The target was a VOC family protein from Nocardia.

Target sequence: MPNDMPSEGPAVPILPARDLAATLAFYARLGFATESYDAGYGFVQRHAIELHFAATPEHDPWRSAGMAYVPIDDVDRVYAAFVAAGVWRTDSGDPPCTDAELRRRWNIGEGLARITPPEDKPWGIREFALMDPNNNLLRFGRSS

Starting nanobody, numbered sequentially along the chain: EVQLVESGGGLVQAGGSLRLSCVASGIDISSDVMAWYRQPPGNERDWVATIYNGLTFYADSVKGRFTVSRDNAKNTLYLQMNSLEPEDTATYYCWDDYYQIWGQGTLVTVSS

A model of the two together, with the target as the first chain:
């Protein structure tokens, strides 16, 4: 039968990391288990979530970035955990820096990771968004 | 250097009109999902309108009165607000959904 494949697994995103070690450290602070294959490739895992990173020293976060949707059960609890780990909220009344400051931090090897609160989207999903230090966009959500 | 800067807010009488602008610098917004939100005094930010390419979407409270548009040559997002009501009083924010960044906001006050 042409449709009877031996096995199929979930797609795993491979995302750019300008500084692989710093990227893995960021995800470790968010409760991900981390592992390097070598200096050019790393992995992070949290429960059923798996993401891969390829070292991409020329990555410009303001020109392109990776994107992934991450289904989770308790959107608000995971959001709160990431905020408690110190990820800056994009909707805070007191942003940590100007746009020029964000670019300056990036130019010295620090991306400014940021998180946008959960929202019930018109298309039936409650989601929040996490930008990692490379401006990879992770949308964490669940059908409402 | 990367920023979204809103302008065009101010004091307007009920029934009046305003056009808000959001100029992007340091990024190209032409292919991004862009949106307007507003935060009434003492309240949470509320979604107002979204544009993606030629498609537009509106909150029920503004449908028929507000129009979102984009001028890609000027890297600028617009919100045309007509038939303004006192409940439209809020700080209006430009939002780039791809880069997850807000503008600084522009205050709109609608008096009776």
């Amino acid at each position: 039968m042409p449709n009877d494949m031996p096995s199929e697994g979930p797609a795993v995103p491979i995302l750019p990391a300008r500084d692989l070690a710093a990227t893995l450290a960021f995800y470790a602070r968010l409760g991900f288990a981390t592992e390097s294959y070598d200096a050019g490739y790393g992995f992070v895992q949290r429960h059923a979530i798996e993401l891969h990173f390829a070292a991409t020293p020329e990555h410009d976060p303001w020109r392109s970035a990776g994107m992934a949707y991450v289904p989770i059960d308790d959107v608000d609890r995971v959001y709160a955990a990431f905020v408690a780990a110190g990820v800056w909220r994009t909707d805070s009344g007191d942003p940590p820096c100007t746009d020029a400051e964000l670019r300056r931090r990036w130019n010295i090897g620090e991306g400014l990771a940021r998180i946008t609160p959960p929202e019930d989207k018109p298309w039936g999903i409650r989601e929040f968004a996490l930008m990692d230090p490379n401006n990879n966009l992770l949308r964490f959500g669940r059908s409402s | 250097e990367v920023q979204l800067v809103e302008s065009g807010g101010g004091l307007v009488q009920a029934g009046g009109s305003l056009r808000l602008s959001c100029v992007a610098s340091g990024i190209d917004i032409s292919s991004d999902v862009m949106a307007w939100y507003r935060q009434p005094p003492g309240n949470e930010r509320d979604w107002v309108a979204t544009i993606y390419n030629g498609l537009t979407f509106y909150a029920d409270s503004v449908k028929g009165r507000f129009t979102v548009s984009r001028d890609n040559a000027k890297n600028t997002l617009y919100l045309q607000m007509n038939s303004l009501e006192p409940e439209d009083t809020a700080t209006y924010y430009c939002w780039d959904d791809y880069y997850q960044i807000w503008g600084q906001g522009t205050l709109v006050t609608v008096s009776s």

All structures and binding outcomes described here were computed predictions rather than measurements.

## Trial 1: Y99N

The binder's Tyr99, in CDR3, lay against the target's Trp62 and hydrogen-bonded to its backbone, while its own backbone bonded to target Arg114. With asparagine there, predicted binding was much weaker, and the complex could not be modelled reliably. A small polar side chain probably made a poor substitute for a large hydrophobic surface beside a tryptophan.

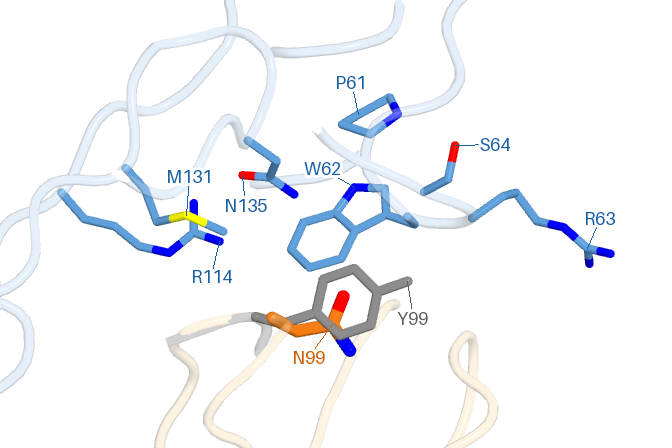
Y99N overlaid on the earlier pose near target Trp62 and Arg114, with the old side chain gray, the new one orange and target residues blue. Throughout, dashed lines are the polar contacts of just the one model drawn; a bond that most other predictions lack is treated as absent in the text.

## Trial 2: Y99E/Q100I

This trial changed Tyr99 together with binder Gln100, which hydrogen-bonded to the target's Thr116 and Arg114 and rested on Ala129, Met131 and Leu137. The pair was expected to hurt badly. No dependable pose emerged. Either a charge at 99 or the loss of the glutamine amide could have been responsible.

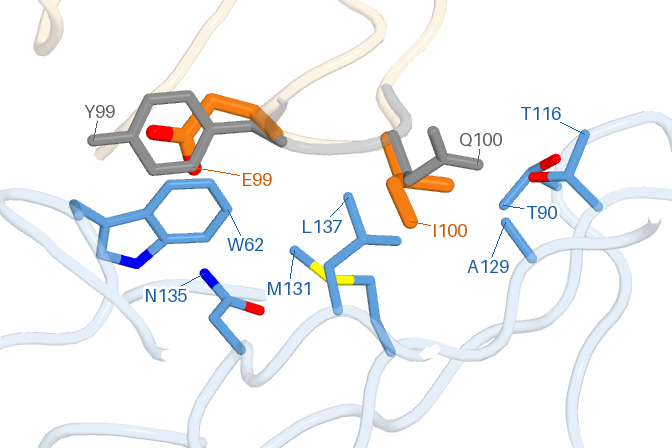
Y99E/Q100I overlaid on the earlier pose, with target Trp62, Thr116 and Met131.

## Trial 3: T50I

Thr50, in the binder's CDR2, had no consistent contact with the target. Isoleucine made predicted binding stronger, and T50I entered the running best. The new side chain reached the target's Pro122, although binder Ile101 slipped away from Trp62. Isoleucine keeps threonine's branched shape but is larger and wholly nonpolar, which probably suited the proline ring.

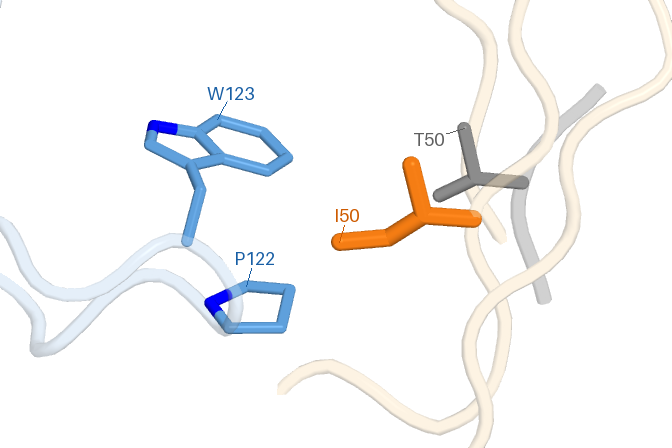
T50I beside target Pro122 and Trp123.

## Trial 4: Y98P/Q100L

In the running best, CDR3 Tyr98 leaned on the target's Met67, and Gln100 retained its original contacts. Replacing both weakened predicted binding. Pro98 only grazed target Met131 and Leu137. Leu100 kept the nonpolar contacts and the backbone bond to Arg114, but could not hydrogen-bond to Thr116. That missing bond, the lost tyrosine ring or proline's rigidity may each have contributed.

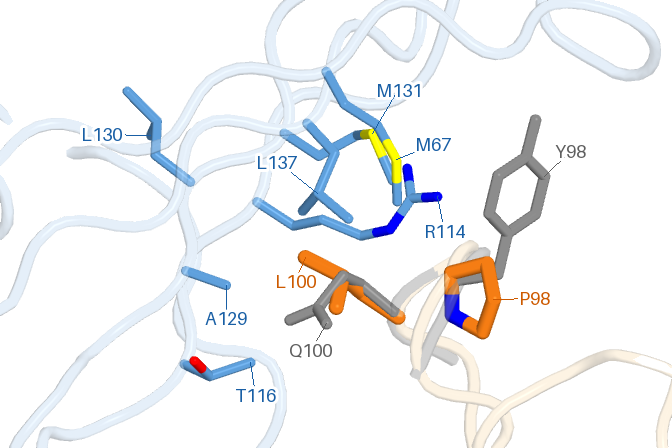
Y98P/Q100L among target Met67, Thr116, Met131 and Leu137.

## Trial 5: W95L

The binder's Trp95, at the base of CDR3, rested against target Thr116. Leucine was expected to hurt. It made no lasting target contact; binder Gln100 also lost Leu137, and Trp102 lost its bond to the Thr90 backbone, though Ile101 regained Trp62. The smaller residue seemingly loosened nearby contacts without enough compensation.

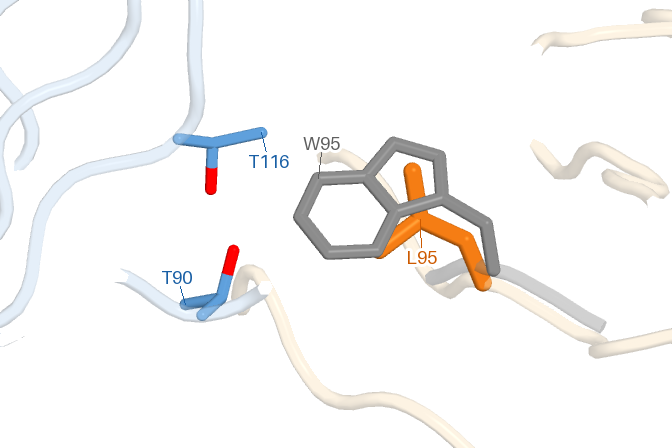
W95L with target Thr90 and Thr116.

## Trial 6: Y98R/Q100E

Opposite charges replaced binder Tyr98, next to target Met67, and Gln100, the partner of Thr116. Predicted binding fell sharply, and the nanobody shifted. Arg98 hydrogen-bonded to the backbone of target Gly66 and Asn135, but Glu100 left the glutamine's site for Thr90, and binder Tyr37 lost its hold on Glu119. A carboxylate may have been unwelcome among the nonpolar residues around position 100, although the two mutations were not separated.

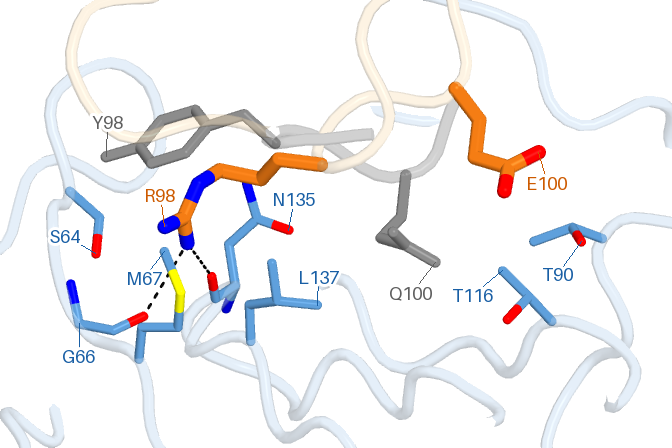
Y98R/Q100E with target Gly66, Thr90, Thr116 and Asn135.

## Trial 7: F57Y/I101E

The binder's CDR2 Phe57 lay against target Pro122 and Trp123, while CDR3 Ile101 just brushed Trp62 and Arg114. The double mutant had far weaker predicted binding and no trustworthy pose. Both mutations added polarity at nonpolar positions, but the contacts did not reveal which mattered.

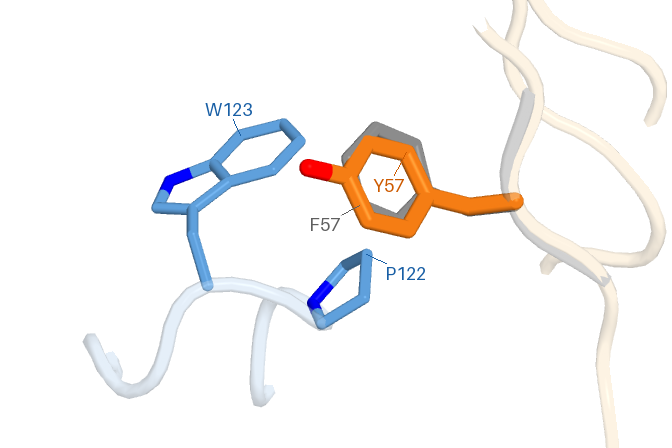
F57Y overlaid on the earlier pose, beside target Pro122 and Trp123.

## Trial 8: D97S

Asp97, in the binder's CDR3, formed a salt bridge with the target's Arg139. Serine was expected to hurt greatly, and the binder's placement became uncertain. Short and uncharged, serine cannot reproduce an ion pair, so this single mutation suggested that the bridge anchored the loop.

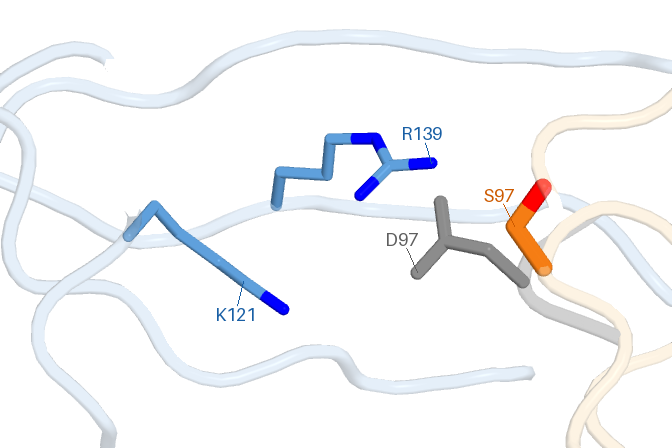
D97S overlaid on the earlier pose, near target Lys121 and Arg139.

## Trial 9: I101L

Binder Ile101, only lightly in contact with target Trp62 and Arg114, became its isomer leucine. Predicted binding was essentially unchanged, and the running best kept isoleucine. Leu101 had no persistent target contact, so in this pose the position probably contributed too little for a change in branching to matter.

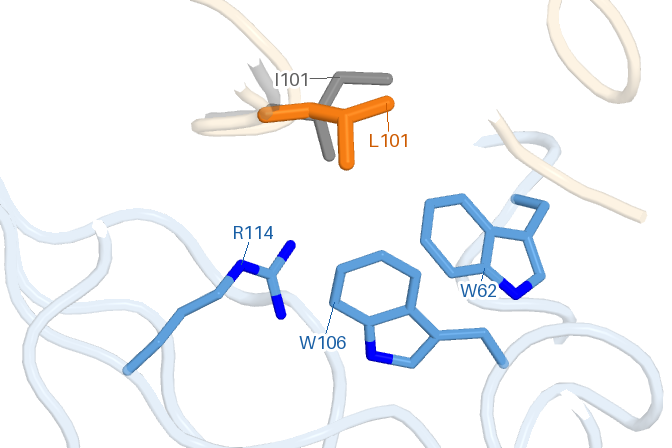
I101L near target Trp62, Trp106 and Arg114.

## Trial 10: Y98F/Q100K

The binder's Tyr98, against target Met67, lost its hydroxyl, and Gln100, between Thr116 and a nonpolar patch, became lysine. Together they made predicted binding much weaker. With no reliable pose to inspect, the lysine was the likelier culprit on chemical grounds, since it put a positive charge near target Arg114.

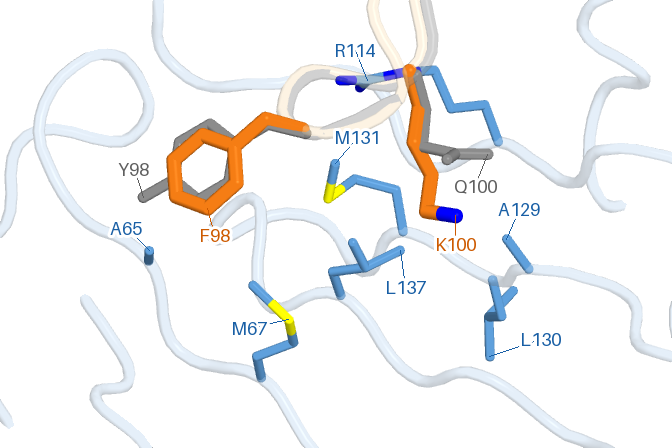
Y98F/Q100K overlaid on the earlier pose, with target Met67, Arg114 and Met131.

## Trial 11: D97M/Y98W

Two adjacent binder residues changed: Asp97, paired with target Arg139, and Tyr98, resting on Met67. A large loss in predicted binding followed, and the model settled on no convincing arrangement. Methionine cannot balance arginine's charge, which, given D97S, could have explained the result whatever the tryptophan did.

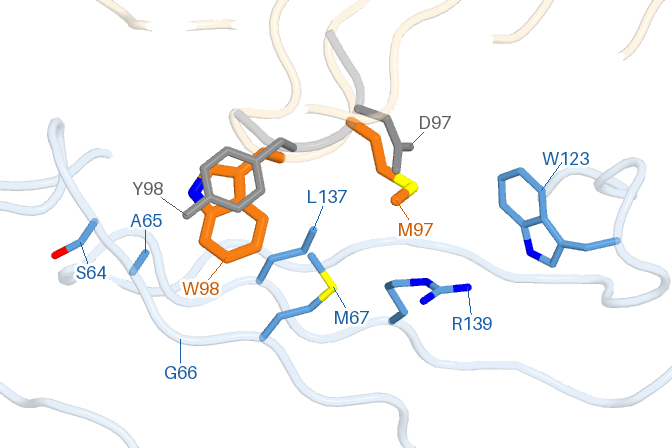
D97M/Y98W with target Met67 and Arg139.

## Trial 12: Q100K

Here lysine alone replaced binder Gln100, with its bond to target Thr116 and its contacts with Ala129, Met131 and Leu137. The mutation was expected to hurt severely, and again the pose was unresolved. Lysine was thus sufficient for a loss like that of trial 10. The site apparently preferred a neutral amide, which can hydrogen-bond without burying a charge.

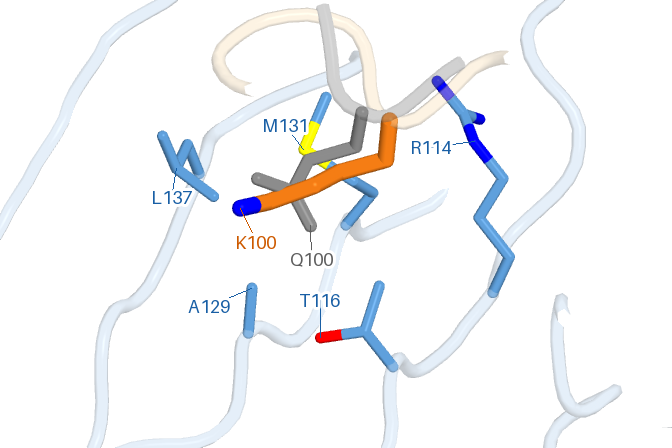
Q100K among target Arg114, Thr116, Ala129, Met131 and Leu137.

## Trial 13: D97Q/Q100T

Neutral polar residues replaced binder Asp97, the partner of target Arg139, and Gln100, the partner of Thr116. Predicted binding was far weaker, with no credible pose. Polarity alone seemed insufficient: glutamine lacks aspartate's charge, and threonine lacks glutamine's reach. Their individual costs remained unknown.

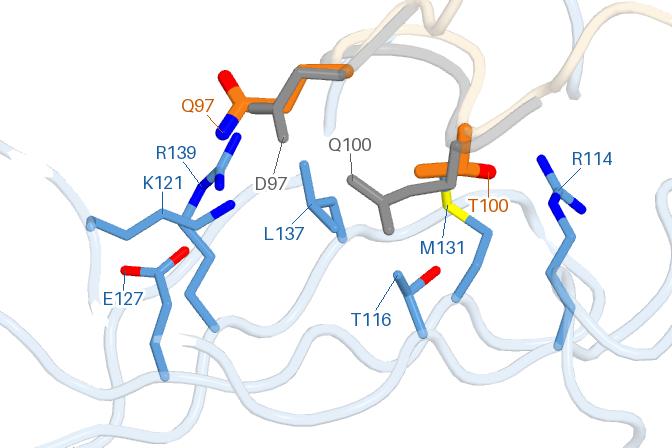
D97Q/Q100T overlaid on the earlier pose, with target Thr116 and Arg139.

## Trial 14: W95Q/Y98R

This trial replaced binder Trp95, which touched target Thr116, and Tyr98, which touched Met67. Predicted binding became much stronger, and both mutations joined T50I in the running best.

Gln95 made no regular target contact. Arg98 kept Met67 and added hydrogen bonds to the side chain of target Ser64 and the backbones of Ser64 and Asn135, a good fit for a long side chain with several donors. In the binder's framework, Arg45 gained bonds to target Thr90 as Trp102 lost them, and Trp47 bonded to the Asp120 backbone. Neither mutation was tested alone, but the contrast with trial 6 suggested that arginine's value depended on its neighbours, perhaps on retaining Gln100.

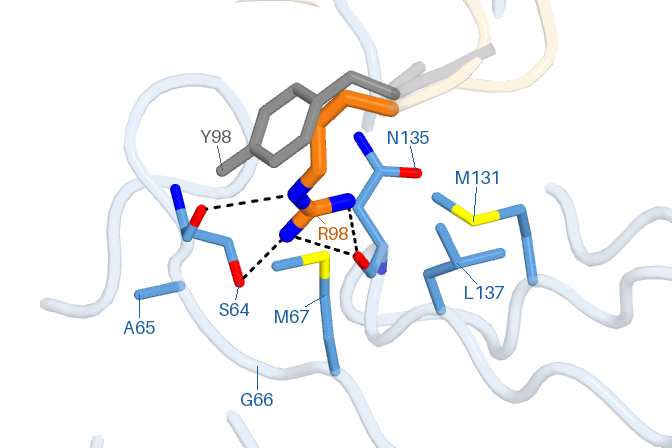
Y98R with target Ser64, Met67 and Asn135.

## Trial 15: I50L

The binder's Ile50 now touched both Pro122 and Trp123 of the target. Exchanging it for leucine gave weaker predicted binding. Leu50 touched the same two residues, but binder Trp47 lost its bond to the Asp120 backbone. Side-chain shape therefore seemed to matter as well as hydrophobicity, possibly through its effect on the neighbouring framework.

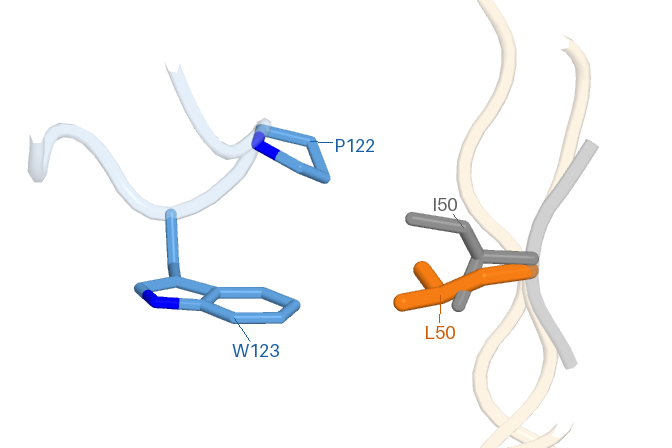
I50L beside target Pro122 and Trp123.

## Trial 16: F57W/Y99L

Binder Phe57 lay against target Pro122, and Tyr99 still held Trp62 and bonded through its backbone to Arg114. The combination was expected to help, and both mutations were carried into the running best.

Trp57 covered Trp123 as well as Pro122, while Leu99 kept only the backbone bond to Arg114. The pose shifted: binder Val2 left Trp62 and bonded to the target's Asp99, and Glu1 met Arg103, despite lying near the like charge of that aspartate. Arg98 lost Met67 and Asn135. The broader ring at 57 or the new seating may have supplied the gain; either way, tyrosine at 99 was dispensable in this setting.

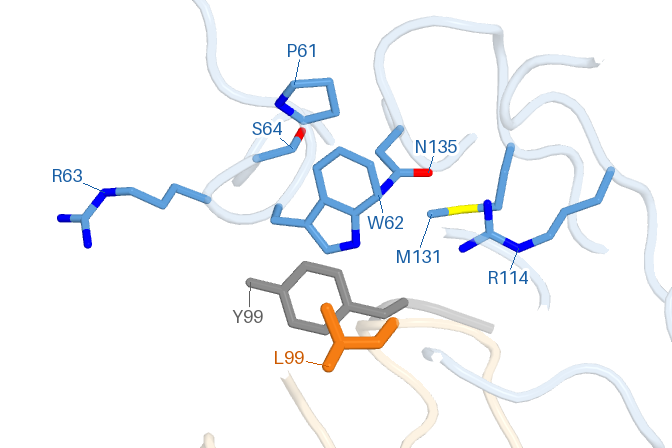
Y99L near target Trp62 and Arg114.

## Trial 17: W57V/I101V

Valine replaced both binder Trp57, on target Pro122 and Trp123, and Ile101, which now rested on the target's Thr98 and Asp99. Predicted binding weakened greatly. Val57 reached only Pro122, and Val101 had no sustained contact. Binder Ile50 also lost Trp123, Trp47 lost Glu119, and Tyr93 lost Pro96. Shrinking two side chains probably left the interface underfilled in separate places.

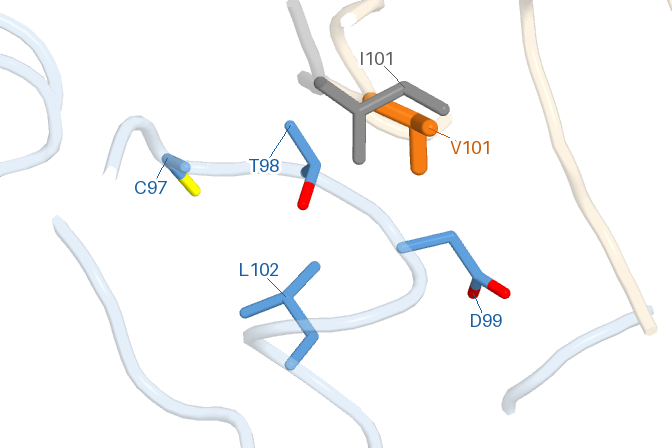
I101V near target Thr98, Asp99 and Leu102.

## Trial 18: Q100V/I101L

Binder Gln100 bonded to target Thr116 and touched Ala129 and Met131, while Ile101 lay on Thr98 and Asp99. Changing both was expected to hurt considerably. Val100 retained only Met131, Leu101 touched Thr98 and Leu102, and binder Arg45 lost a bond to Thr90. The short, nonpolar valine was the likelier cause, although I101L had been neutral only in the earlier pose.

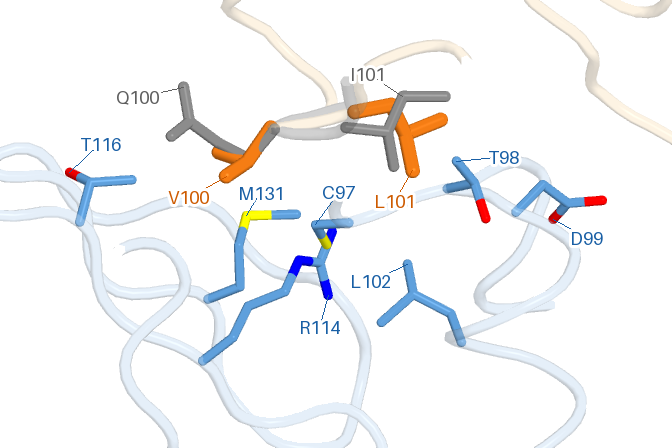
Q100V/I101L with target Thr98, Leu102, Thr116 and Met131.

## What the predictions favored

The best design overall came from trial 16 and carried T50I/F57W/W95Q/Y98R/Y99L. Its interface was modelled with confidence, and its predicted binding was much stronger than that of the starting nanobody.

Final sequence: EVQLVESGGGLVQAGGSLRLSCVASGIDISSDVMAWYRQPPGNERDWVAIIYNGLTWYADSVKGRFTVSRDNAKNTLYLQMNSLEPEDTATYYCQDDRLQIWGQGTLVTVSS

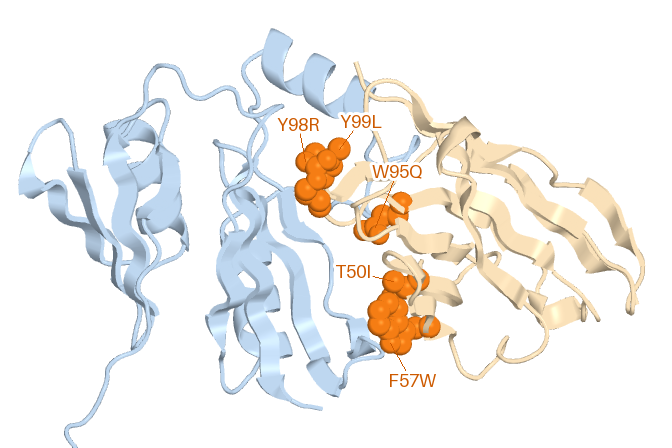
The final complex, with the target pale blue, the binder pale orange and side chains that differ from the start shown as orange spheres.

The predictions favored two CDR3 anchors against the target's strands: a negatively charged Asp97 facing Arg139, and a long, neutral Gln100 bonding to Thr116 beside Ala129 and Met131. At the target's Pro122–Trp123 loop, they favored well-fitted hydrophobic bulk, with isoleucine at binder position 50 and a large aromatic at 57. Framework residues supported these contacts, with Tyr37 and Trp47 at target Glu119, and Arg45 and Trp102 at Thr90.

Gln95 and Arg98 were favored as a pair, although neither held a steady contact in the final model. Binder position 99 accepted tyrosine or, alongside Trp57, leucine, each with a backbone bond to target Arg114. Position 101 was best left as isoleucine.

The changes to avoid, by these predictions, were removing the charge at 97, making 100 charged, shorter or purely nonpolar, putting asparagine at 99 or leucine at 50 or 95, and shrinking 57 and 101 together. Glutamate at 99 or 101 was also suspect, though each was tested only with another mutation.